Mutating a nanobody against a phage head closure protein

The target is a phage head closure protein from Pedomonas, possibly a single domain of it: MTGAEFLGRMRERVTFEAFTGLDDGLGGVTRGWRRVANGWAAIEMVAVKEETVAQQHARAIRYRLVARKPPGLNPGWRVRWRNRLLGITALADVDGRPELVLLQAREETVS

The starting binder is a nanobody, numbered sequentially along its chain: EVQLVESGGGLVQAGGSLRLSCVASGIIDSDRRMAWYRQPPGNERDWVATIAGGNKNYADSVKGRFTVSRDNAKNTLYLQMNSLEPEDTATYYCWDSRSEIWGQGTLVTVSS

The two are predicted to dock like this:
């Protein structure tokens, strides 16, 4: 799929989050995900493990996203989309569109 | 419950090498997203490397010098650090995508 084809499909609102951890002065580390960018993405569900949904495992829903590349993006970030959290598993360039990024991601369990 | 225990940190001279280990209690599978982070003294925790399925990704500052790997039979994540620089001095933390907590960390000090 070309970059032009992805641009016409970037209709899903997403938020990029990065993890920060700061020393709390008590020997612990305060952890938190910060919203670091917002954007529009084309989102496609790619593969679902078809093992029985007898619910023995969290579902391994995987996604492919195309979005404009936020500054500083790295695979340690995650993507918030609607009420889902998507952990980035791979980044790739989009041929001919250096301003875009292809993300492979999987849904993560949020406690 | 998954617990992560880092080890292998220490004092090393610039240009040296060090291998960090992170042992997980629980089953590690090849799809599980795991990562190394580091926190330099007085600074925020920064991402270093991620392994997920067959994909490995690195921060620009460590590309070509650090290698992440895992041994599923030993439930162990590794970080091989070569050509260490004083700027690599930090507490290194292992991270697992299903975990709400971090490990205790292992300190790496690189002397000039």
């Amino acid at each position: 799929m070309t970059g032009a084809e992805f641009l016409g499909r970037m209709r899903e609102r997403v938020t990029f989050e990065a993890f920060t951890g700061l020393d709390d002065g008590l020997g612990g580390v305060t952890r938190g995900w910060r919203r670091v960018a917002n954007g529009w993405a084309a989102i496609e569900m790619v593969a679902v493990k078809e093992e029985t949904v007898a619910q023995q495992h969290a579902r391994a829903i995987r996604y492919r996203l195309v979005a404009r590349k936020p500054p500083g993006l790295n695979p340690g970030w995650r993507v918030r989309w609607r009420n889902r959290l998507l952990g980035i598993t791979a980044l790739a360039d989009v041929d001919g569109r250096p301003e875009l990024v292809l993300l492979q991601a999987r849904e993560e369990t949020v406690s | 419950e998954v617990q992560l225990v880092e080890s292998g940190g220490g004092l090393v001279q610039a240009g040296g090498s060090l291998r960090l280990s992170c042992v997980a209690s629980g089953i590690i599978d090849s799809d599980r997203r795991m990562a190394w982070y580091r926190q330099p003294p007085g600074n925020e925790r920064d991402w270093v490397a991620t392994i997920a399925g067959g994909n490995k990704n690195y921060a620009d500052s460590v590309k070509g010098r650090f290698t992440v790997s895992r041994d599923n039979a030993k439930n162990t994540l590794y970080l091989q650090m070569n050509s260490l620089e004083p700027e690599d001095t930090a507490t290194y933390y292992c991270w697992d995508s299903r975990s709400e907590i971090w490990g205790q960390g292992t300190l790496v000090t690189v002397s000039s």

Every structure and outcome here is a computer prediction, and none has been tested in the lab.

Trial 1. Problem: What happens when the binder takes p.Arg33Ala in CDR1 and p.Ser97Thr in CDR3? In the parent, the best design so far, Arg33 hydrogen-bonds to the backbone of target Pro75, rests against Gly87 and forms a salt bridge with Glu108. Binder Ser97 only grazes that glutamate. Solution: The pair is computed to be unfavorable, and the model cannot place the variant reliably. Losing arginine's polar contacts is a plausible cause, though the mutations are not separated.

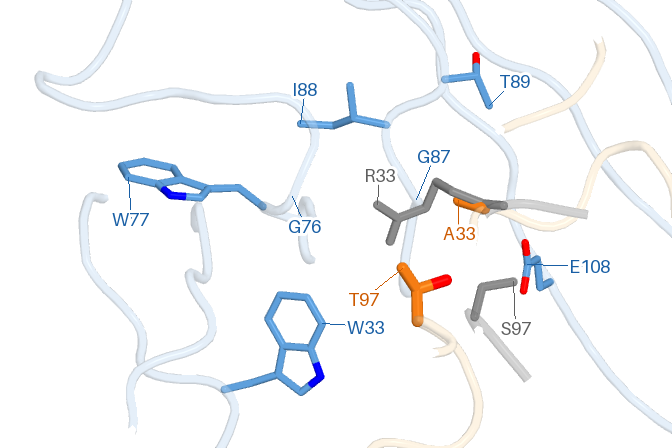
Mutations p.Arg33Ala and p.Ser97Thr near target Gly76, Gly87 and Glu108, with old side chains gray, new ones orange and target residues blue. Each close-up shows one of several predicted models, with close polar atoms joined by dashes; a bond that most other predictions lack is treated as absent in the text.

Trial 2. Problem: How does p.Arg33Val fare on its own? It puts a short, branched hydrocarbon where the binder's arginine reaches target Pro75, Gly87 and Glu108. Solution: The mutation is computed to be unfavorable, with no dependable binding geometry. Valine's side chain can neither donate a hydrogen bond nor pair with a charge, which probably matters here.

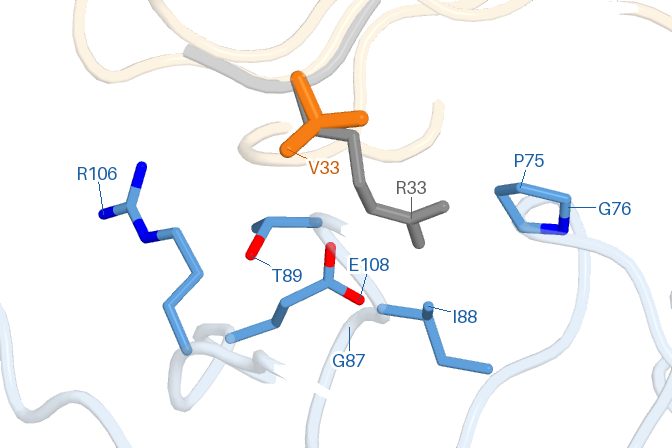
Mutation p.Arg33Val, overlaid on the parent's pose, near target Pro75, Gly87 and Glu108.

Trial 3. Problem: What about the longer hydrophobic side chain of p.Arg33Leu? The binder's arginine lies against target Gly87 while bonding to Pro75 and Glu108. Solution: Leucine, too, is computed to be unfavorable, and the docking is uncertain. It might mimic arginine's hydrocarbon stem, but offers nothing in place of the charged tip.

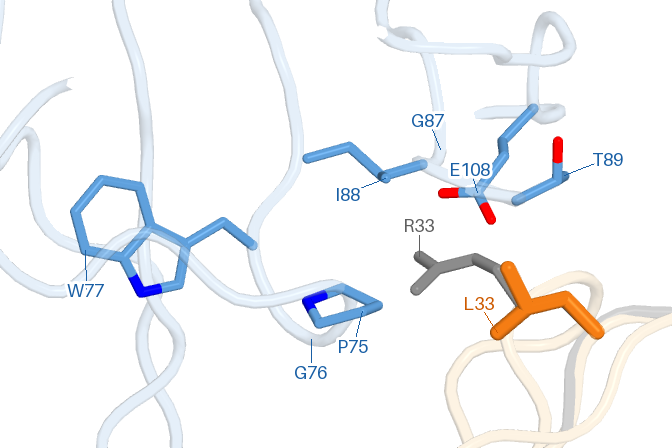
Mutation p.Arg33Leu, overlaid on the parent's pose, beside target Pro75, Gly87 and Glu108.

Trial 4. Problem: How does the binder respond to p.Arg33Ile with p.Ala52Gln? Arg33 contacts target Pro75, Gly87 and Glu108, while Ala52, in CDR2, sits against Thr89 on a target strand. Solution: Together they are computed to be unfavorable, leaving the binder's position in doubt. Removing the arginine could be explanation enough, so little can be said about the glutamine.

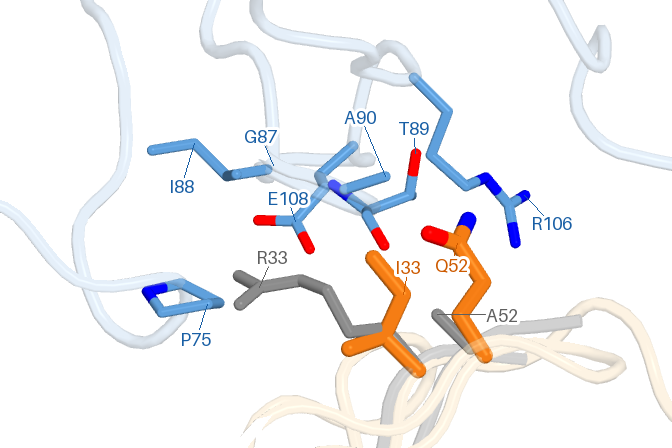
Mutations p.Arg33Ile and p.Ala52Gln, overlaid on the parent's pose, near target Pro75, Thr89 and Glu108.

Trial 5. Problem: What comes of making two peripheral contacts hydrophobic, with p.Thr50Val and p.Ser97Leu? Binder Thr50, in CDR2, skims target Pro75 and Gly76, and binder Ser97 skims Glu108. Solution: This combination is computed to be unfavorable and yields no trustworthy complex. Both mutations remove a hydroxyl near polar target groups, but such faint contacts do not identify the cause.

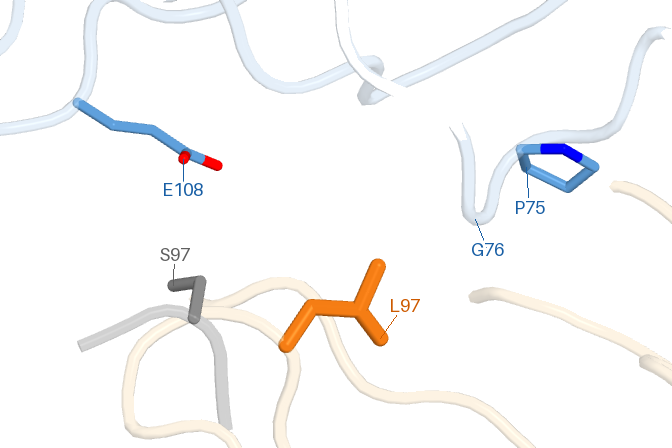
Mutation p.Ser97Leu, shown with target Pro75, Gly76 and Glu108.

Trial 6. Problem: What does a long, positive side chain do in CDR2, through p.Asn55Arg? The binder's asparagine lightly touches target Thr89 and Gln104. Solution: Arginine here is computed to be unfavorable, and the model settles on no convincing arrangement. Its size or charge may suit this spot poorly, though the contacts leave that open.

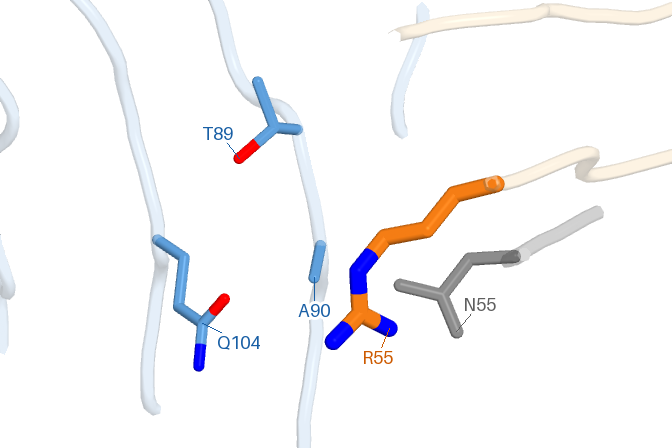
Mutation p.Asn55Arg near target Thr89, Ala90 and Gln104.

Trial 7. Problem: Can an aromatic ring, through p.Arg33Tyr, take over the binder's contacts with target Pro75, Gly87 and Glu108? Solution: The swap is computed to be unfavorable, and the binder cannot be placed with confidence. Tyrosine can donate a hydrogen bond, but its rigid, neutral side chain is unlikely to serve both a backbone carbonyl and a carboxylate as arginine does.

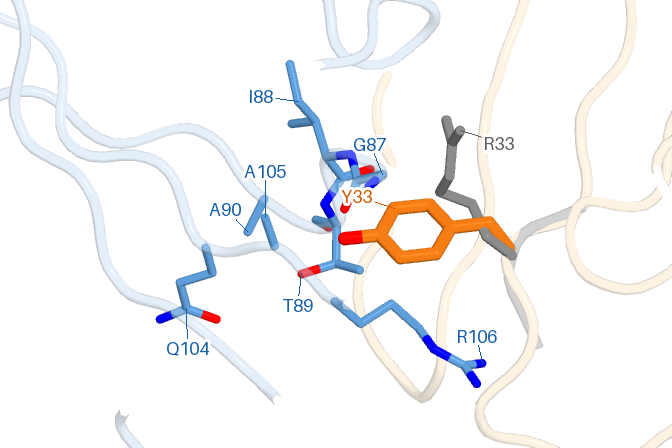
Mutation p.Arg33Tyr, overlaid on the parent's pose, near target Gly87, Thr89 and Arg106.

Trial 8. Problem: What follows from p.Asp31Thr with p.Asn55Val? Binder Asp31, in CDR1, has a salt bridge with target Lys49 and a backbone hydrogen bond to Arg106. Binder Asn55 brushes target Thr89 and Gln104. Solution: The pair is computed to be favorable and becomes the parent. The binder shifts on the target, leaving Thr31 just touching Arg106 and Val55 just touching Thr89 and Ala90. These light contacts do not explain the gain, and neither mutation can be credited alone. The Lys49 salt bridge is apparently dispensable.

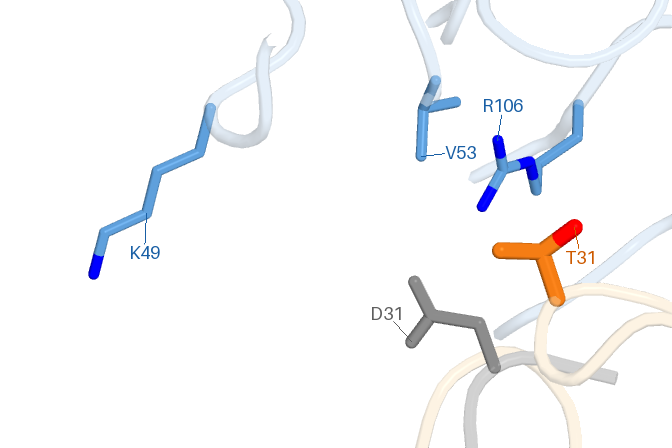
Mutation p.Asp31Thr near target Lys49, Val53 and Arg106.

Trial 9. Problem: Is positive charge what counts at binder position 33, where p.Arg33Lys preserves it? In this parent, arginine hydrogen-bonds to the backbones of target Pro75 and Gly76, besides contacting Gly87 and Glu108. Solution: Even lysine is computed to be unfavorable, with an uncertain pose. Charge alone seems insufficient: lysine's compact amino group cannot spread hydrogen bonds as widely as arginine's flat guanidinium.

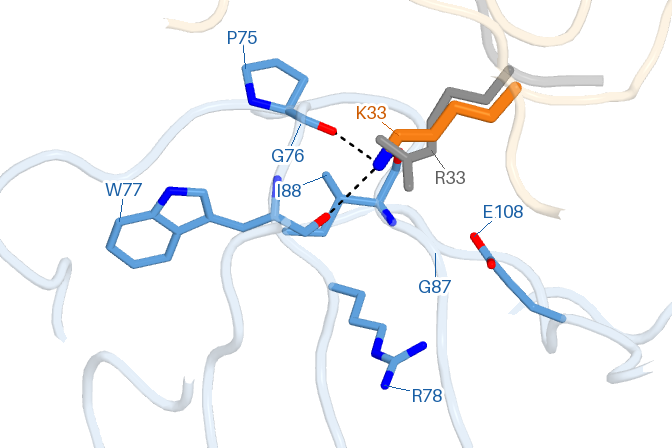
Mutation p.Arg33Lys among target Pro75, Gly76, Gly87 and Glu108.

Trial 10. Problem: What if p.Arg33Asp reverses the charge? The binder's arginine links the target's Pro75 and Gly76 backbone to Glu108 and lies along Gly87. Solution: The reversal is computed to be strongly unfavorable, and no reliable complex emerges. Aspartate would bring negative charge toward a glutamate and backbone oxygens, probably replacing attraction with repulsion.

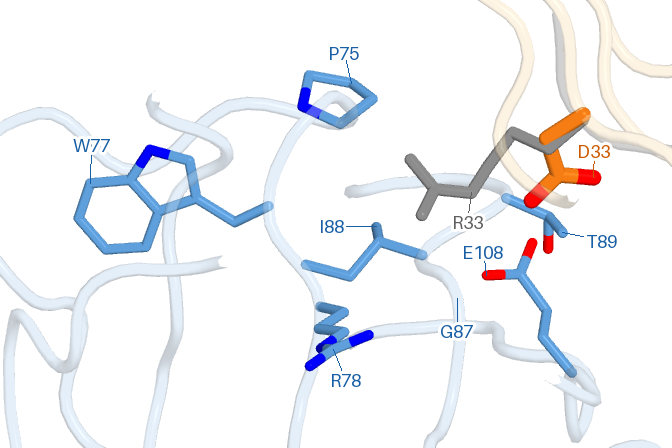
Mutation p.Arg33Asp, overlaid on the parent's pose, near target Pro75, Gly87 and Glu108.

Trial 11. Problem: How does p.Arg33Tyr behave alongside p.Ile101Leu? Binder Arg33 engages target Pro75, Gly76, Gly87 and Glu108, whereas Ile101, in CDR3, has no lasting contact with the target. Solution: This variant is computed to be highly unfavorable, and its placement is doubtful. Tyrosine has already lost on its own, making it the likelier culprit, but the parent differs and leucine's share is unknown.

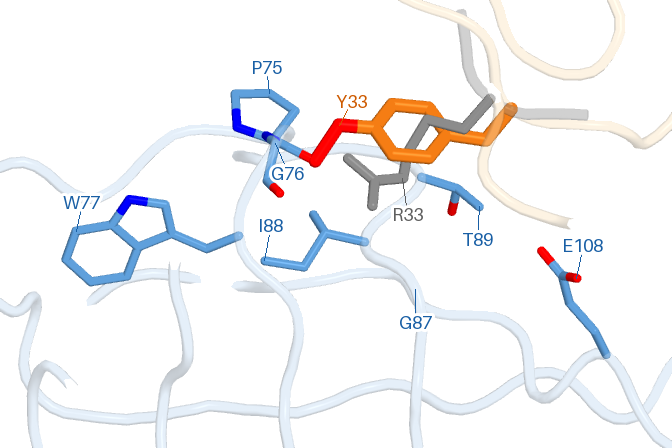
Mutation p.Arg33Tyr near target Pro75, Gly76, Gly87 and Glu108.

Trial 12. Problem: What does p.Glu100Tyr do in CDR3? The binder's glutamate makes only glancing contact with target Phe19 and Arg31. Solution: Tyrosine is computed to be favorable and is carried forward. It lies against target Leu22 and Arg31, and its backbone hydrogen-bonds to that of Leu22. Binder Trp102, in the framework, also gains contact with target Thr20 and a hydrogen bond to its backbone. The ring probably gives these loop residues a broad surface to rest on, helping the backbones align.

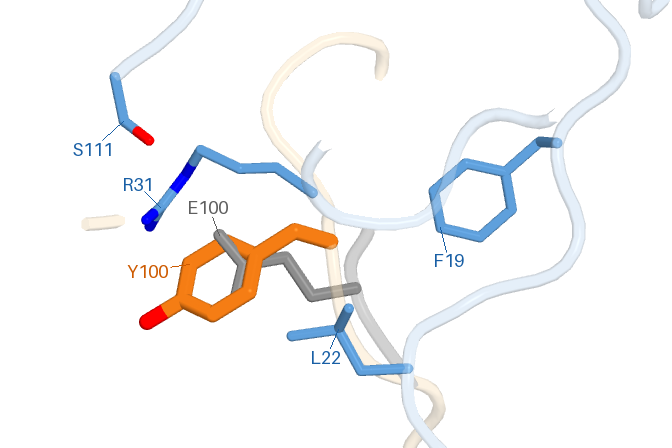
Mutation p.Glu100Tyr beside target Phe19, Leu22 and Arg31.

Trial 13. Problem: How does p.Arg33Ile fare alone in this parent? The binder's arginine now hydrogen-bonds to the backbones of target Pro75, Gly76 and Trp77, while keeping Gly87 and Glu108. Solution: Isoleucine is computed to be unfavorable by a wide margin, with no credible docking. A nonpolar side chain would leave this cluster of oxygens without its partner.

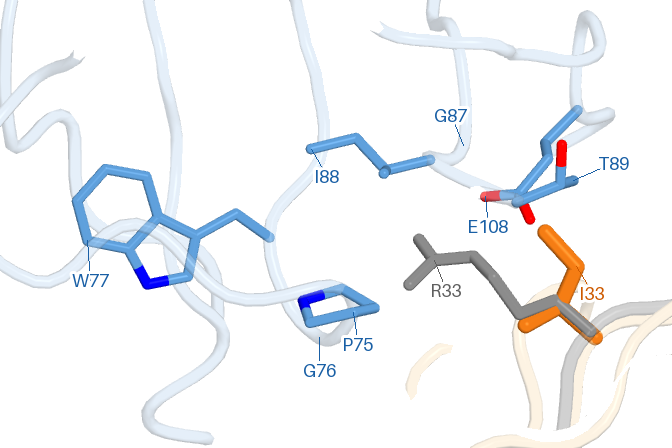
Mutation p.Arg33Ile, overlaid on the parent's pose, near target Pro75, Gly76, Trp77 and Glu108.

Trial 14. Problem: What is the effect of p.Asp29Ile with p.Arg33Asp, both in CDR1? Binder Asp29 makes no consistent target contact, while Arg33 holds target Pro75 through Trp77, Gly87 and Glu108. Solution: The two are computed to be very unfavorable, and the pose is unresolved. The charge reversal was costly by itself earlier, so it could mask any effect of isoleucine.

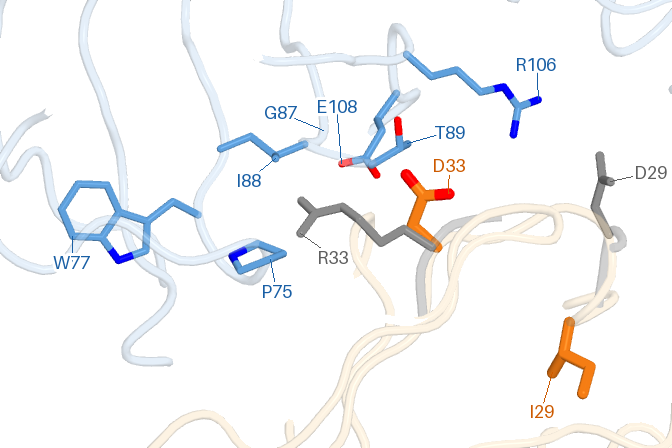
Mutations p.Arg33Asp and p.Asp29Ile, overlaid on the parent's pose, near target Pro75, Trp77 and Glu108.

Trial 15. Problem: What happens with p.Asp29Gly and p.Ser99Thr? Binder Asp29 has no regular partner on the target, and Ser99, in CDR3, rests against target Phe19. Solution: The pairing is computed to be sharply unfavorable, and the model cannot dock it dependably. Glycine might loosen CDR1, or threonine's extra methyl might crowd Phe19; this trial cannot distinguish them.

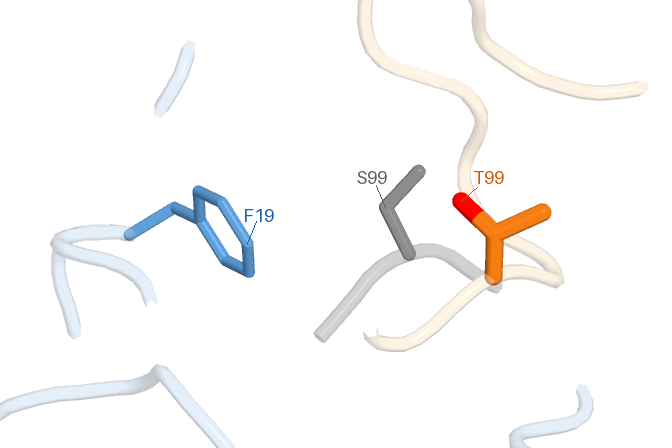
Mutation p.Ser99Thr, overlaid on the parent's pose, next to target Phe19.

Trial 16. Problem: How does a ring suit CDR2 at p.Asn57Tyr? The binder's asparagine leans on target Pro75 and hydrogen-bonds to the backbone of Thr89. Solution: Tyrosine here is computed to be strongly unfavorable, without a reliable pose. A small amide seems to fit between the target's loop and strand, where a ring would probably crowd them and forfeit the hydrogen bond.

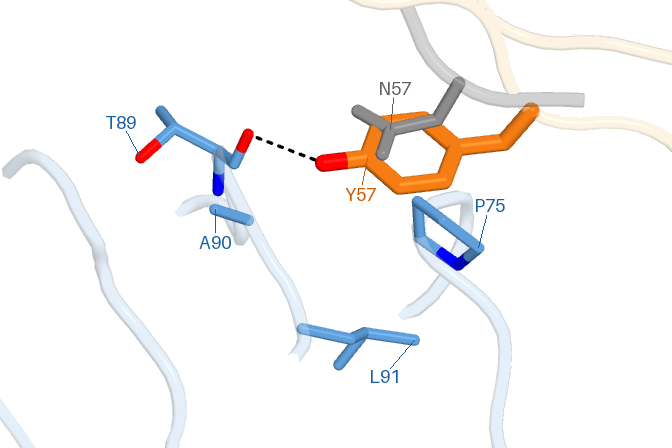
Mutation p.Asn57Tyr near target Pro75, Thr89 and Ala90.

Trial 17. Problem: How does a ring suit CDR2 at p.Ala52Trp? The binder's alanine contacts only target Thr89. Solution: Tryptophan is computed to be strongly favorable and joins the parent. It spreads across target Gly87, Thr89, Arg106 and Glu108. Binder Arg32 gains hydrogen bonds to the backbones of target Thr109 and Ser111, and binder Ser97 to that of Thr109. Binder Arg33 gives up Gly87, and Thr31 loses a backbone hydrogen bond that it makes to target Arg106 in the preceding parent. The indole likely covers strand surface that alanine cannot reach, helped by Gly87's lack of a side chain.

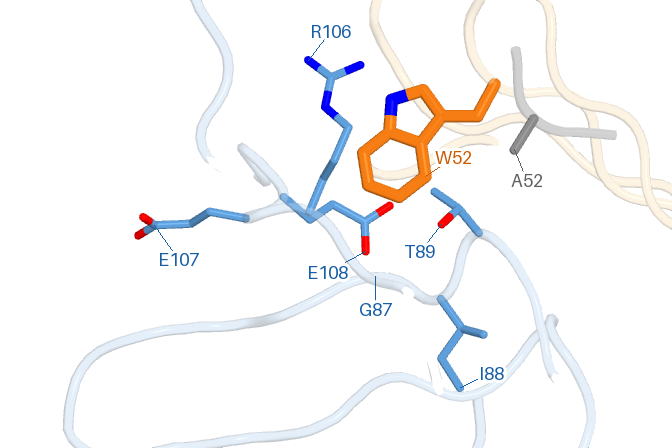
Mutation p.Ala52Trp near target Gly87, Thr89, Arg106 and Glu108.

Trial 18. Problem: What does a small polar residue do at the same position, through p.Trp52Ser? The binder's tryptophan covers target Gly87, Thr89, Arg106 and Glu108. Solution: Serine is computed to be unfavorable, so tryptophan stays. Ser52 reaches only Thr89. Binder Thr31 and Arg33 recover their contacts with target Arg106 and Gly87, respectively, but binder Arg32 loses its hydrogen bonds to the target's tail and Trp47 loses target Gly76. This near reversal suggests that the large ring also supports contacts beyond its own.

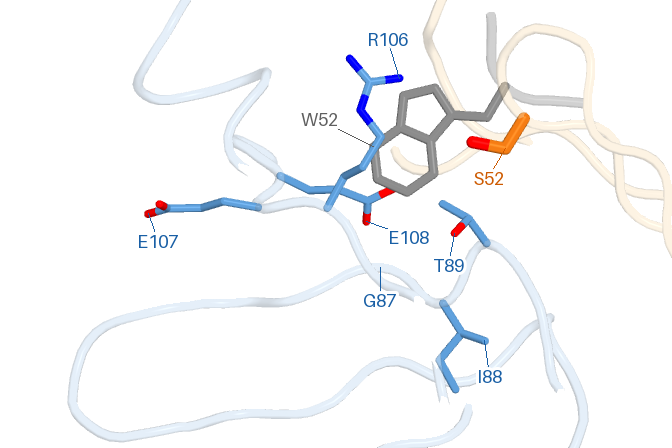
Mutation p.Trp52Ser near target Gly87, Thr89, Arg106 and Glu108.

Trial 19. Problem: Can histidine stand in, through p.Arg33His? The binder's arginine hydrogen-bonds to the target backbone from Pro75 to Trp77 and lies against Glu108, forming a salt bridge with it. Solution: The mutation is computed to be heavily unfavorable, leaving the binder's placement uncertain. Shorter and usually neutral, histidine probably cannot span these partners.

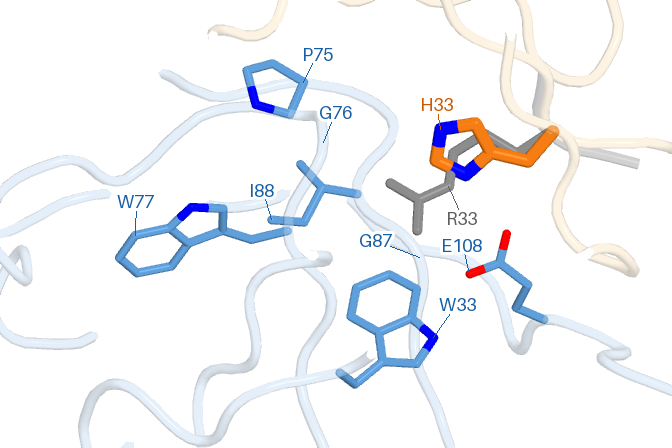
Mutation p.Arg33His, overlaid on the parent's pose, near target Pro75, Gly76, Trp77 and Glu108.

The best design is that of trial 17, carrying p.Asp31Thr, p.Ala52Trp, p.Asn55Val and p.Glu100Tyr. It is computed to be far more favorable than the start, with a confidently modelled interface.

Its sequence is: EVQLVESGGGLVQAGGSLRLSCVASGIIDSTRRMAWYRQPPGNERDWVATIWGGVKNYADSVKGRFTVSRDNAKNTLYLQMNSLEPEDTATYYCWDSRSYIWGQGTLVTVSS

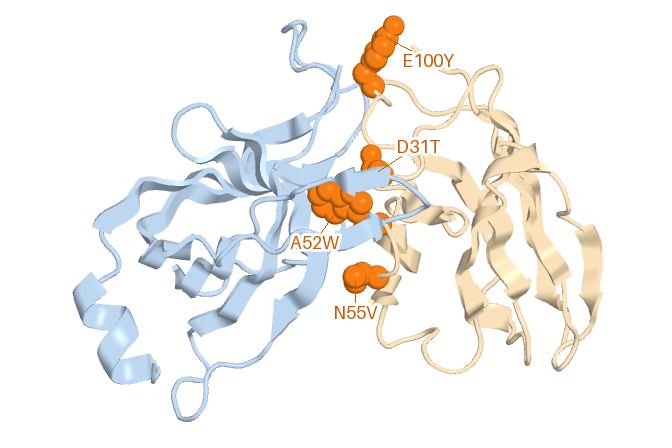
The whole final complex, with the target pale blue, the binder pale orange and side chains that differ from the start as orange spheres.

For this target, the predictions favor arginine at binder position 33, joining the Pro75 to Trp77 backbone with Glu108. Every replacement tried fares worse, including lysine. They also favor a large aromatic at binder position 52, over the target's strands, and tyrosine at 100, by the loop residues Leu22 and Arg31. Binder position 57 prefers asparagine's small amide to a ring, and Thr31 and Val55 are supported only as a pair.

Around these, binder Arg32 and Ser97 hydrogen-bond to the target's tail, and Ile101 meets target Leu22. Binder Trp47 covers target Asn74 to Gly76, Trp95 meets Phe19 and Trp33, and Trp102 meets Phe19 and Thr20, although these tryptophans are never varied. The predictions argue against replacing binder Arg33, above all with an acid, against shrinking Trp52, and against arginine at 55 or tyrosine at 57.